A nanobody against a heme-binding protein

An arginine on a strand of the heme-binding protein was the landmark of this site, facing side chains from all three binding loops (CDRs) of a nanobody. Around it lay more arginines, acidic residues and nonpolar patches on helices.

Target sequence: MAISLDEANKIVAGAIAKANELNIKINVAVVDAGGRLLAFNRMDGAIWGGAYGSQGKAVASAAFGRSSGELQERSESPIMKGILSAEGGHGIPSQGGLPVRRNGVVDGAVGVGGGTSQEDEDCSAAGIATIS

Starting nanobody: EVQLVESGGGLVQPGGSLRLSCAASGFTGRIYYIAWFRQAPGKEREFVAESQIPDITFYGASVVGRFTMSRDDSKNTVYLQMNSLRAEDTAVYYCAALGPSSLSPEYDYWGQGTLVTVSS

Structure prediction before any mutation:
């Protein structure tokens, strides 16, 4: 089941609500199963480099169906480098992204940048929780 | 070496409750995604629920509101609390997991299953 725009916007809003609770400024991106952007917001005061970081974490999560934190331990492996290079170098295998898995199927992913790695992941999780 | 072992299946009356366990062993890292599936005779395997780290759970439409999944990371065990059971819940229930080292979105590991029978 594809992520609708309405669902993607709920995810973005939920991630930002969590960022406000944590008192951090984030970028949040939602991509479909193919890694293509569905929704993105940058909070006022968030670092603009996080636009690339958040999207890259989402792309990596979608590409592998795994959290980008799980991928981080293997980021230097030849297979990880090869896949991300062949995809076009957009994926960033660093903690903060989570796949949107529903009914055992990867429908897309969320990526967040701007806090600590764990805070970024917590914001992604809070976003996904809005549509669970 | 890596095993998922389901337990807790049995015979229960309609409207009753049952709690399934899935114990994971032999894994060398965290298990981020662990799910329950079920299969009734002559039917396709059906998604029941998936527990994700951090604490996110998705439920299949046929069980939402009646089943609750929980996780005990200290024991590498997930549970499925099944309430308000119906005859159509009769199936073999399987635990499935994505291994920590897999680069695939497909479940790597499956248990042998535990039978749940809902019958008066």
């Amino acid at each position: 089941m594809a992520i609708s725009l309405d669902e993607a916007n709920k995810i973005v809003a939920g991630a930002i609500a969590k960022a406000n609770e944590l008192n951090i400024k984030i970028n949040v991106a939602v991509v479909d199963a193919g890694g293509r952007l569905l929704a993105f917001n940058r909070m006022d005061g968030a670092i603009w480099g996080g636009a690339y970081g958040s999207q890259g974490k989402a792309v990596a999560s979608a590409a592998f169906g795994r959290s980008s934190g799980e991928l981080q331990e293997r980021s230097e492996s030849p297979i990880m480098k090869g896949i991300l290079s062949a995809e076009g170098g957009h994926g960033i295998p660093s903690q903060g992204g989570l796949p949107v898995r529903r009914n055992g199927v990867v429908d897309g992913a969320v990526g967040v940048g701007g806090g600590t790695s764990q805070e970024d992941e917590d914001c992604s999780a809070a976003g996904i929780a809005t549509i669970s | 070496e890596v095993q998922l072992v389901e337990s807790g299946g049995g015979l229960v009356q309609p409207g009753g409750s049952l709690r399934l366990s899935c114990a994971a062993s032999g894994f060398t890292g965290r298990i981020y995604y662990i799910a329950w599936f079920r299969q009734a005779p002559g039917k396709e395997r059906e998604f029941v629920a998936e527990s994700q780290i951090p604490d996110i759970t998705f439920y299949g439409a046929s069980v939402v509101g009646r089943f609750t999944m929980s996780r005990d990371d200290s024991k590498n065990t997930v549970y499925l609390q099944m309430n308000s059971l119906r005859a159509e819940d009769t199936a073999v229930y399987y635990c499935a997991a994505l291994g920590p080292s897999s680069l695939s979105p497909e479940y790597d590991y499956w248990g042998q299953g535990t039978l749940v029978t809902v019958s008066s």

Numbering runs sequentially along each chain, with no antibody scheme, making that arginine target R101. All structures and binding effects were computed with a model, and none was measured. Every substitution was in the binder. Each mutant was built on, and compared with, the best design so far, called the reference.

1. L98->R changed a CDR3 leucine that lay against target R66. The L98->R form of the binder was predicted to grip the target far less tightly and was dropped. The model could not place it reliably, leaving its contacts unknown. A positive charge beside target R66 was probably repelled, whereas leucine could rest on the hydrocarbon part of that arginine.

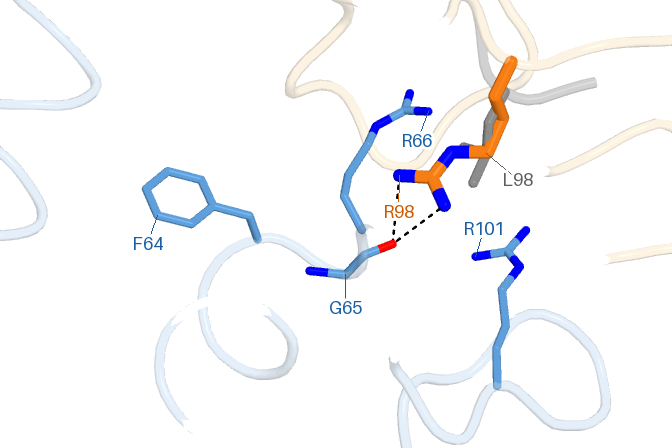
L98->R is shown with target F64, G65, R66 and R101, with the old side chain gray, the new one orange and target residues blue. These views use one predicted model apiece and draw its polar contacts as dashes; the text counts only contacts that most of the models share.

2. L103->Q altered a CDR3 leucine nestled against target F64, R74 and I79. In simulations of the complex, this mutant was predicted to bind less favorably than the reference and was set aside. No dependable binding arrangement emerged. Glutamine is similar in size to leucine, so its polar amide was the likely mismatch with this largely greasy patch.

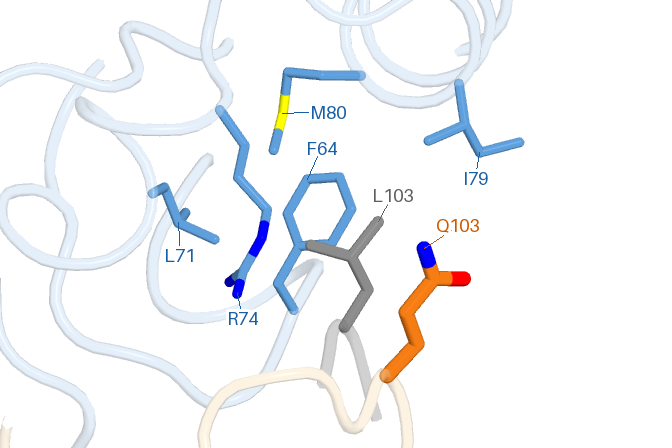
L103->Q is shown with target F64, L71, R74, I79 and M80.

3. Y33->E, I56->F and L103->V came together. Binder Y33 in CDR1 had touched target R66, P99 and R101; I56 in CDR2, target A125 and I128; and L103, target F64, R74 and I79. The trio rendered the modelled binder far less sticky and was discarded. Its position on the target was uncertain. Reshaping three packing side chains may have spoiled the fit, but none could be blamed individually.

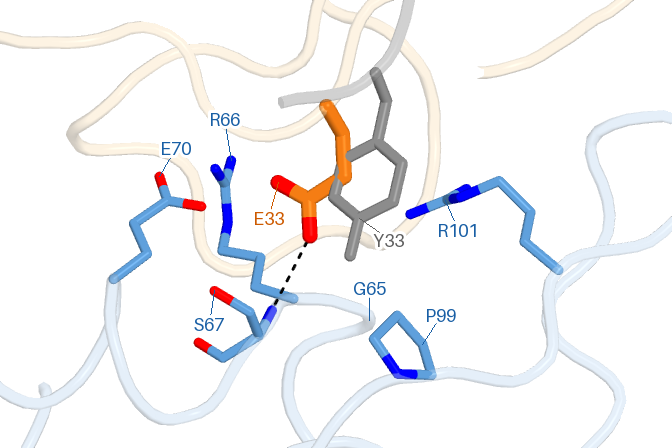
Y33->E is shown with target R66, S67, E70, P99 and R101.

4. E50->K reversed the charge of a CDR2 glutamate that formed a salt bridge with target R101. The mutant was predicted to bind much more loosely and was not kept. The model settled on no trustworthy complex. Lysine presumably turned attraction to the arginine into repulsion.

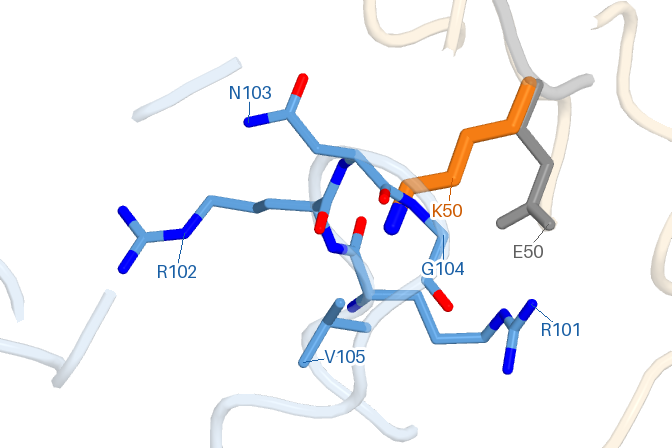
E50->K, laid onto the earlier design's pose, is shown with target R101, R102, N103 and G104.

5. Y32->R replaced a CDR1 tyrosine resting on target S67 and E70. As a result, predicted affinity increased, and this mutant became the reference. The arginine lay along target E70 and formed salt bridges with it and E121, while binder P54 lost touch with target L98 and E121. This acidic edge probably preferred a direct polar partner to an aromatic ring.

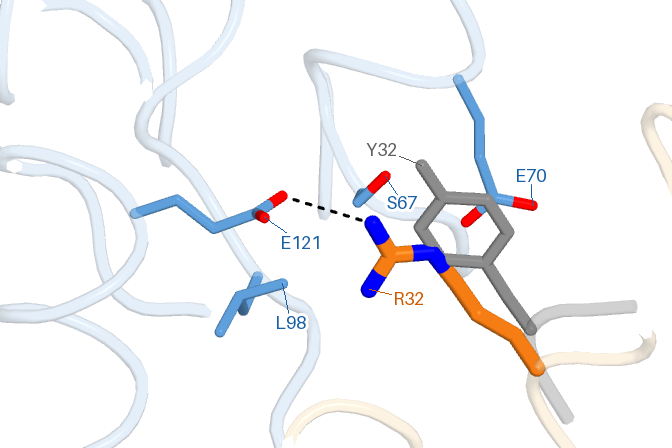
Y32->R is shown with target S67, E70, L98 and E121.

6. L98->I exchanged the CDR3 leucine, now against target R66 and R101, for its isomer. This form was predicted to grip about as tightly, so the reference stood. Isoleucine only grazed both arginines, suggesting that staying nonpolar mattered more here than exact shape.

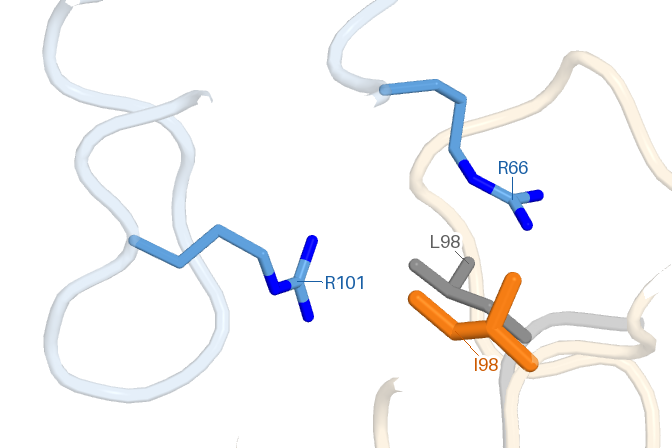
L98->I is shown with target R66 and R101.

7. R32->S shortened the CDR1 residue that paired with target E70 and E121. In simulations, the mutant was predicted to bind about as favorably as the reference, which kept R32. Serine made a hydrogen bond to target E70. The salt bridges were therefore apparently dispensable, and the earlier gain may have come from a polar contact with E70 or simply from removing tyrosine.

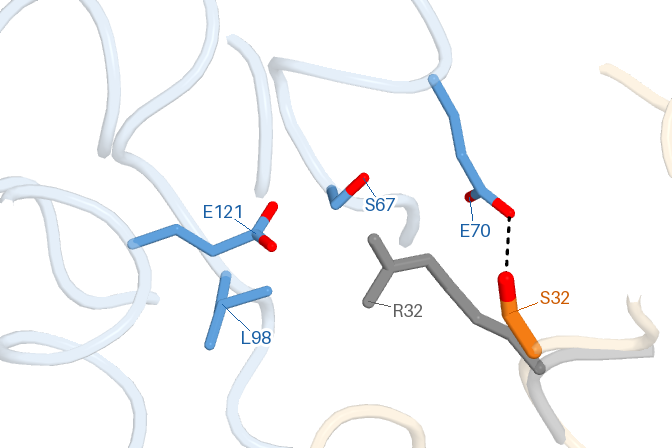
R32->S is shown with target S67, E70, L98 and E121.

8. P105->G removed a CDR3 proline whose backbone hydrogen-bonded to target R101. The substitution left the modelled binder no more or less sticky and was not adopted. Glycine merely brushed target F64 and R101, so neither the rigid ring nor a steady hydrogen bond seemed essential here.

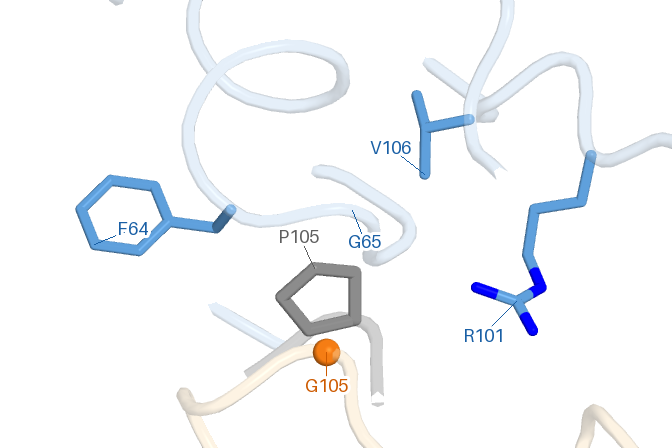
P105->G is shown with target F64, G65, R101 and V106.

9. Q52->E put a charge on a CDR2 glutamine that hydrogen-bonded to the backbone of target R101. Predicted binding was looser, and the mutant was dropped. Glutamate lay against R101 without a salt bridge, although binder Y33 gained contacts with target R66, S67 and E70. Burying an unpaired charge may have been costly: a nearby arginine does not guarantee an acid a partner.

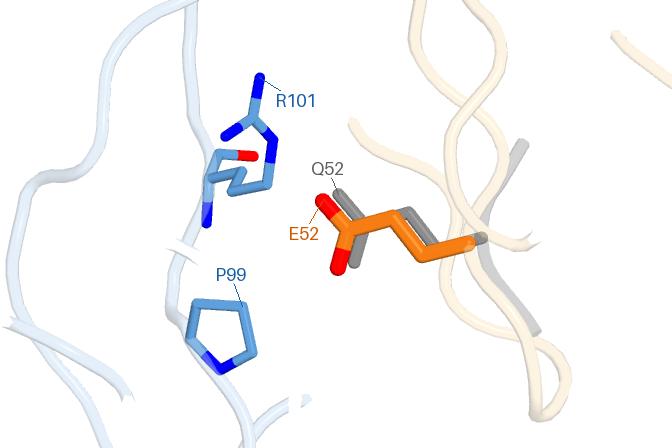
Q52->E is shown with target P99 and R101.

10. D55->P changed a CDR2 aspartate with no lasting target contact. Computed affinity increased, and the mutant became the reference. Proline made no steady contact either, but neighboring binder P54 regained target L98 and E121, while binder R32 lost its salt bridge to target E70. The effect was probably indirect, since proline restricts the backbone and could have held the loop in a suitable shape.

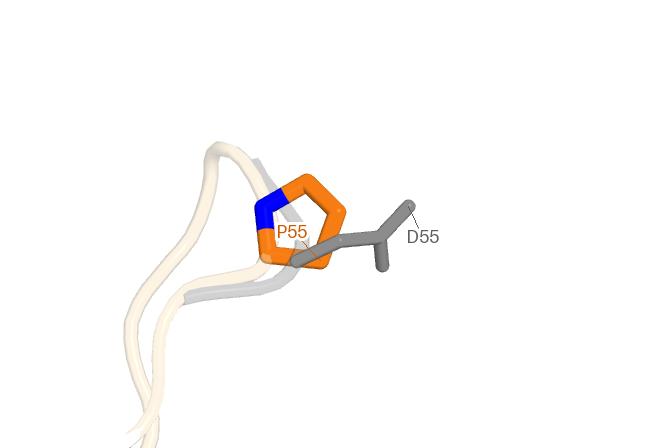
D55->P is shown, with no target residue close enough to be drawn.

11. L98->I was tried on this reference, where the leucine leaned on target R66. The isoleucine form was predicted to grip just about as tightly and was not retained. It touched target R66 and R101 only lightly; binder R32 recovered its salt bridge to target E70, and binder P105 met target G65. The two isomers again appeared interchangeable.

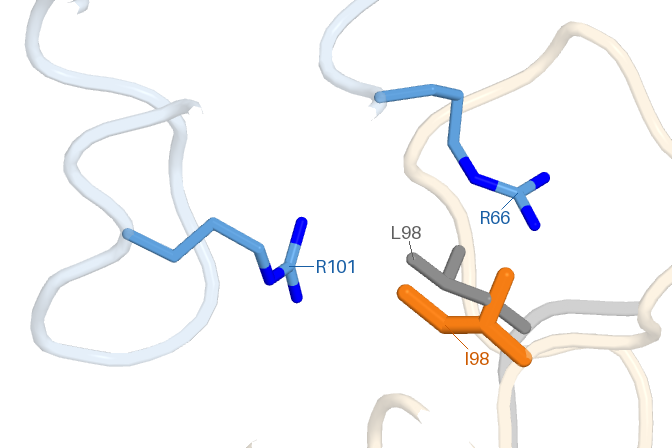
L98->I is shown with target R66 and R101.

12. Q52->L, I53->L and I56->V were combined in CDR2. Binder Q52 had bonded to the backbone of target R101, I53 had no steady partner, and I56 had covered target A125 and I128. In simulations, the mutant was predicted to bind far less favorably and was discarded. L52 only skimmed target P99, L53 skimmed target L98, and V56 sat on target I128 and A129. Binder Y33 and E50 added contacts. The loop may have fitted less well, but the contacts identified no single cause.

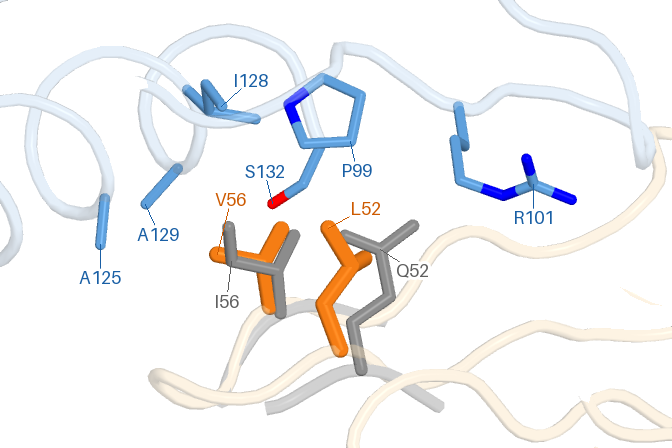
I56->V and Q52->L are shown with target P99, R101, A125, I128 and A129.

13. S102->D, Y107->W and D108->Y were combined in CDR3. The backbone of binder S102 had bonded to target R66, Y107 had bonded to target R101 and lain on G104, and D108 had by now only grazed R66. Together they left predicted stickiness about the same, and the reference stood. D102 formed a salt bridge with target R74 and touched F64 and L71. W107 lay on target G104 and bonded to its backbone, while Y108 found no steady partner. Elsewhere, binder Y33 gained contacts, and binder Q52, S101 and L103 lost some. Gains and losses may have cancelled.

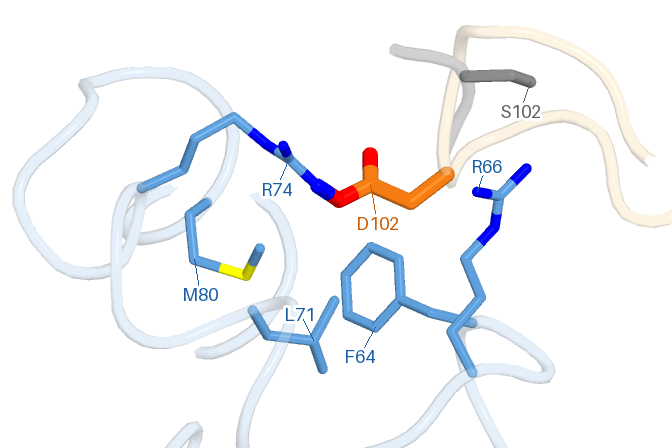
S102->D is shown with target F64, R66, L71, R74 and M80.

14. I56->V alone trimmed the CDR2 side chain on target A125 and I128. The mutant was predicted to bind much like the reference and was not adopted. Valine kept both contacts and added target A129, so either branched side chain seemed to suit this helix. The loss in mutant 12 thus probably involved binder position 52 or 53, or the combination.

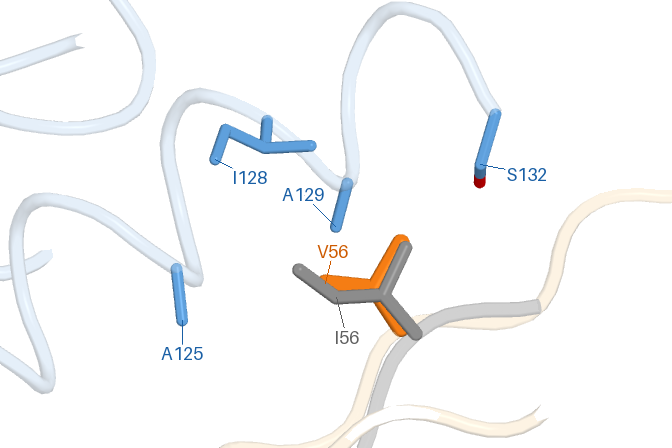
I56->V is shown with target A125, I128, A129 and S132.

15. Y107->E replaced the CDR3 tyrosine that bonded to target R101 and covered G104. Predicted affinity fell sharply, and the mutant was dropped. Glutamate made no steady contact, and the interface shifted. Binder E50 lost its salt bridge to target R101, and binder F47 and P54 lost packing, despite new contacts from binder I53, T57 and S102. Given that tryptophan was tolerated in mutant 13, an aromatic ring here probably helped seat the binder.

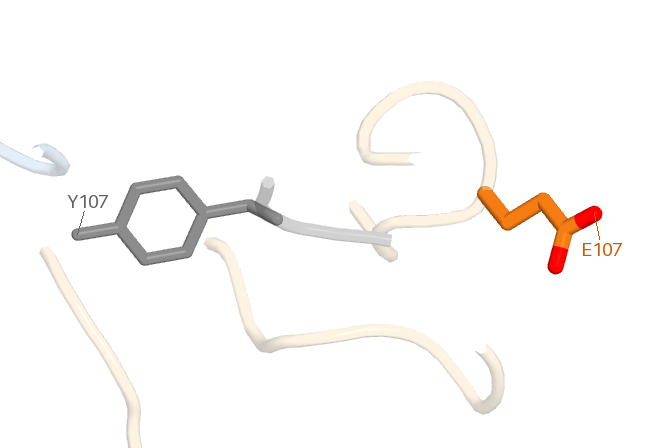
Y107->E is shown with the old binder laid onto the new pose and no target residue close enough to be drawn.

16. E50->M neutralized the CDR2 partner in the salt bridge to target R101. The E50->M form was predicted to grip less tightly and was set aside. Methionine still lay against R101, and binder Y33 gained contacts while binder Q52 and P54 lost some. Alongside the larger penalty for lysine, this suggested an order of preference: negative, then neutral, then positive.

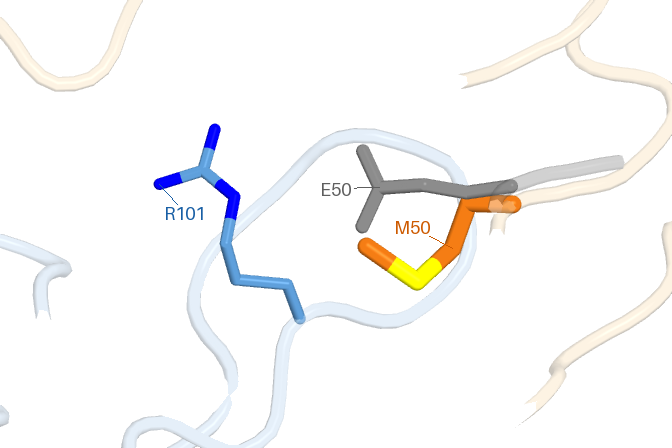
E50->M is shown with target R101.

17. I34->M, L98->I and S102->T came together. Binder I34 in CDR1 had no steady target contact, while in CDR3 L98 lay on target R66 and the S102 backbone bonded to it. In simulations, the mutant was predicted to bind more favorably and became the reference. The new residues kept those same roles. Binder R32 regained its salt bridge to target E70, Y33 engaged target R66 and the S67 backbone, and Q52 lost its hydrogen bond. L98->I alone had been neutral, and similar Y33 contacts had appeared in poorer mutants, so the contacts did not explain the gain. No single substitution could be credited.

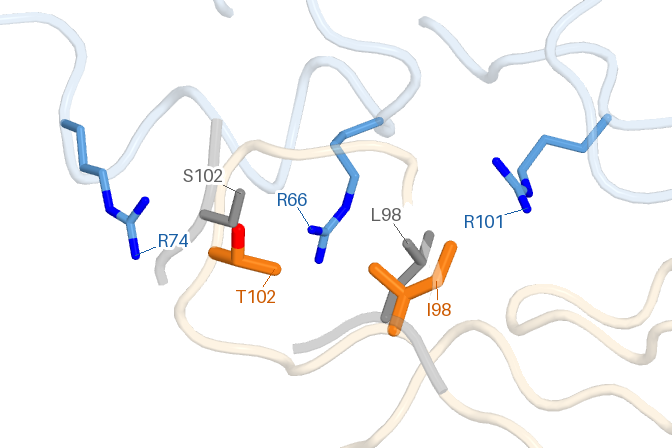
L98->I and S102->T are shown with target R66, R74 and R101.

18. P100->Q replaced a CDR3 proline in glancing contact with target R66 and R74. It rendered the modelled binder neither more nor less sticky, and the reference stood. The glutamine backbone bonded to target R74 and binder L103 reached target L71, but binder T102 lost its bond to target R66, plausibly an even trade.

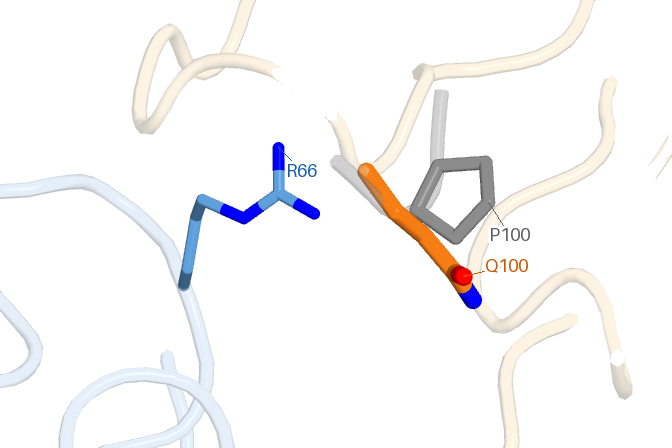
P100->Q is shown with target R66.

Mutant 17 was the best design overall, carrying Y32->R, I34->M, D55->P, L98->I and S102->T. It was predicted to bind far better than the starting nanobody, and the model was confident of its interface.

Final nanobody: EVQLVESGGGLVQPGGSLRLSCAASGFTGRIRYMAWFRQAPGKEREFVAESQIPPITFYGASVVGRFTMSRDDSKNTVYLQMNSLRAEDTAVYYCAAIGPSTLSPEYDYWGQGTLVTVSS

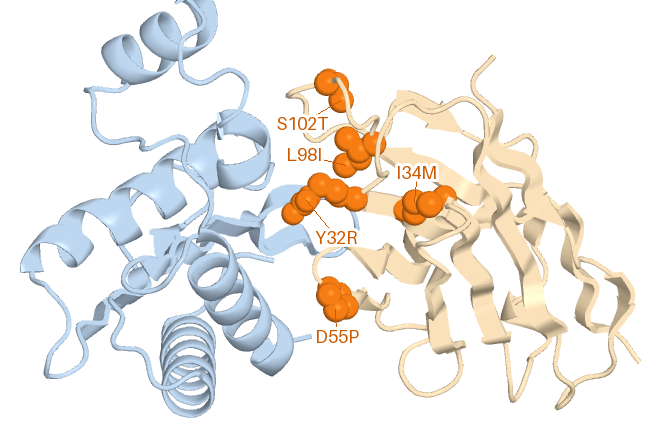
The final complex is shown with the target pale blue, the binder pale orange and the side chains that differ from the start as orange spheres.

The predictions favored a binder that surrounded target R101, with an acid at binder position 50 and an aromatic residue at 107. Target R66 was held by CDR3 backbone hydrogen bonds and a nonpolar side chain at binder 98, either leucine or isoleucine. Leucine at binder 103 suited the patch around target F64, and isoleucine or valine at binder 56 suited the helix bearing target A125 and I128. Arginine or serine at binder 32 could serve target E70, and proline at binder 55 seemed to help without touching the target. Binder Y33, F47, P54 and F58 also lined the interface, though none was tested alone.

The predictions disfavored positive charge at binder 50 or 98, a neutral replacement at 50, a polar amide at 103, and glutamate at 52 or 107. Despite the site's many arginines, an acid was clearly favored only where it formed a salt bridge, at binder position 50.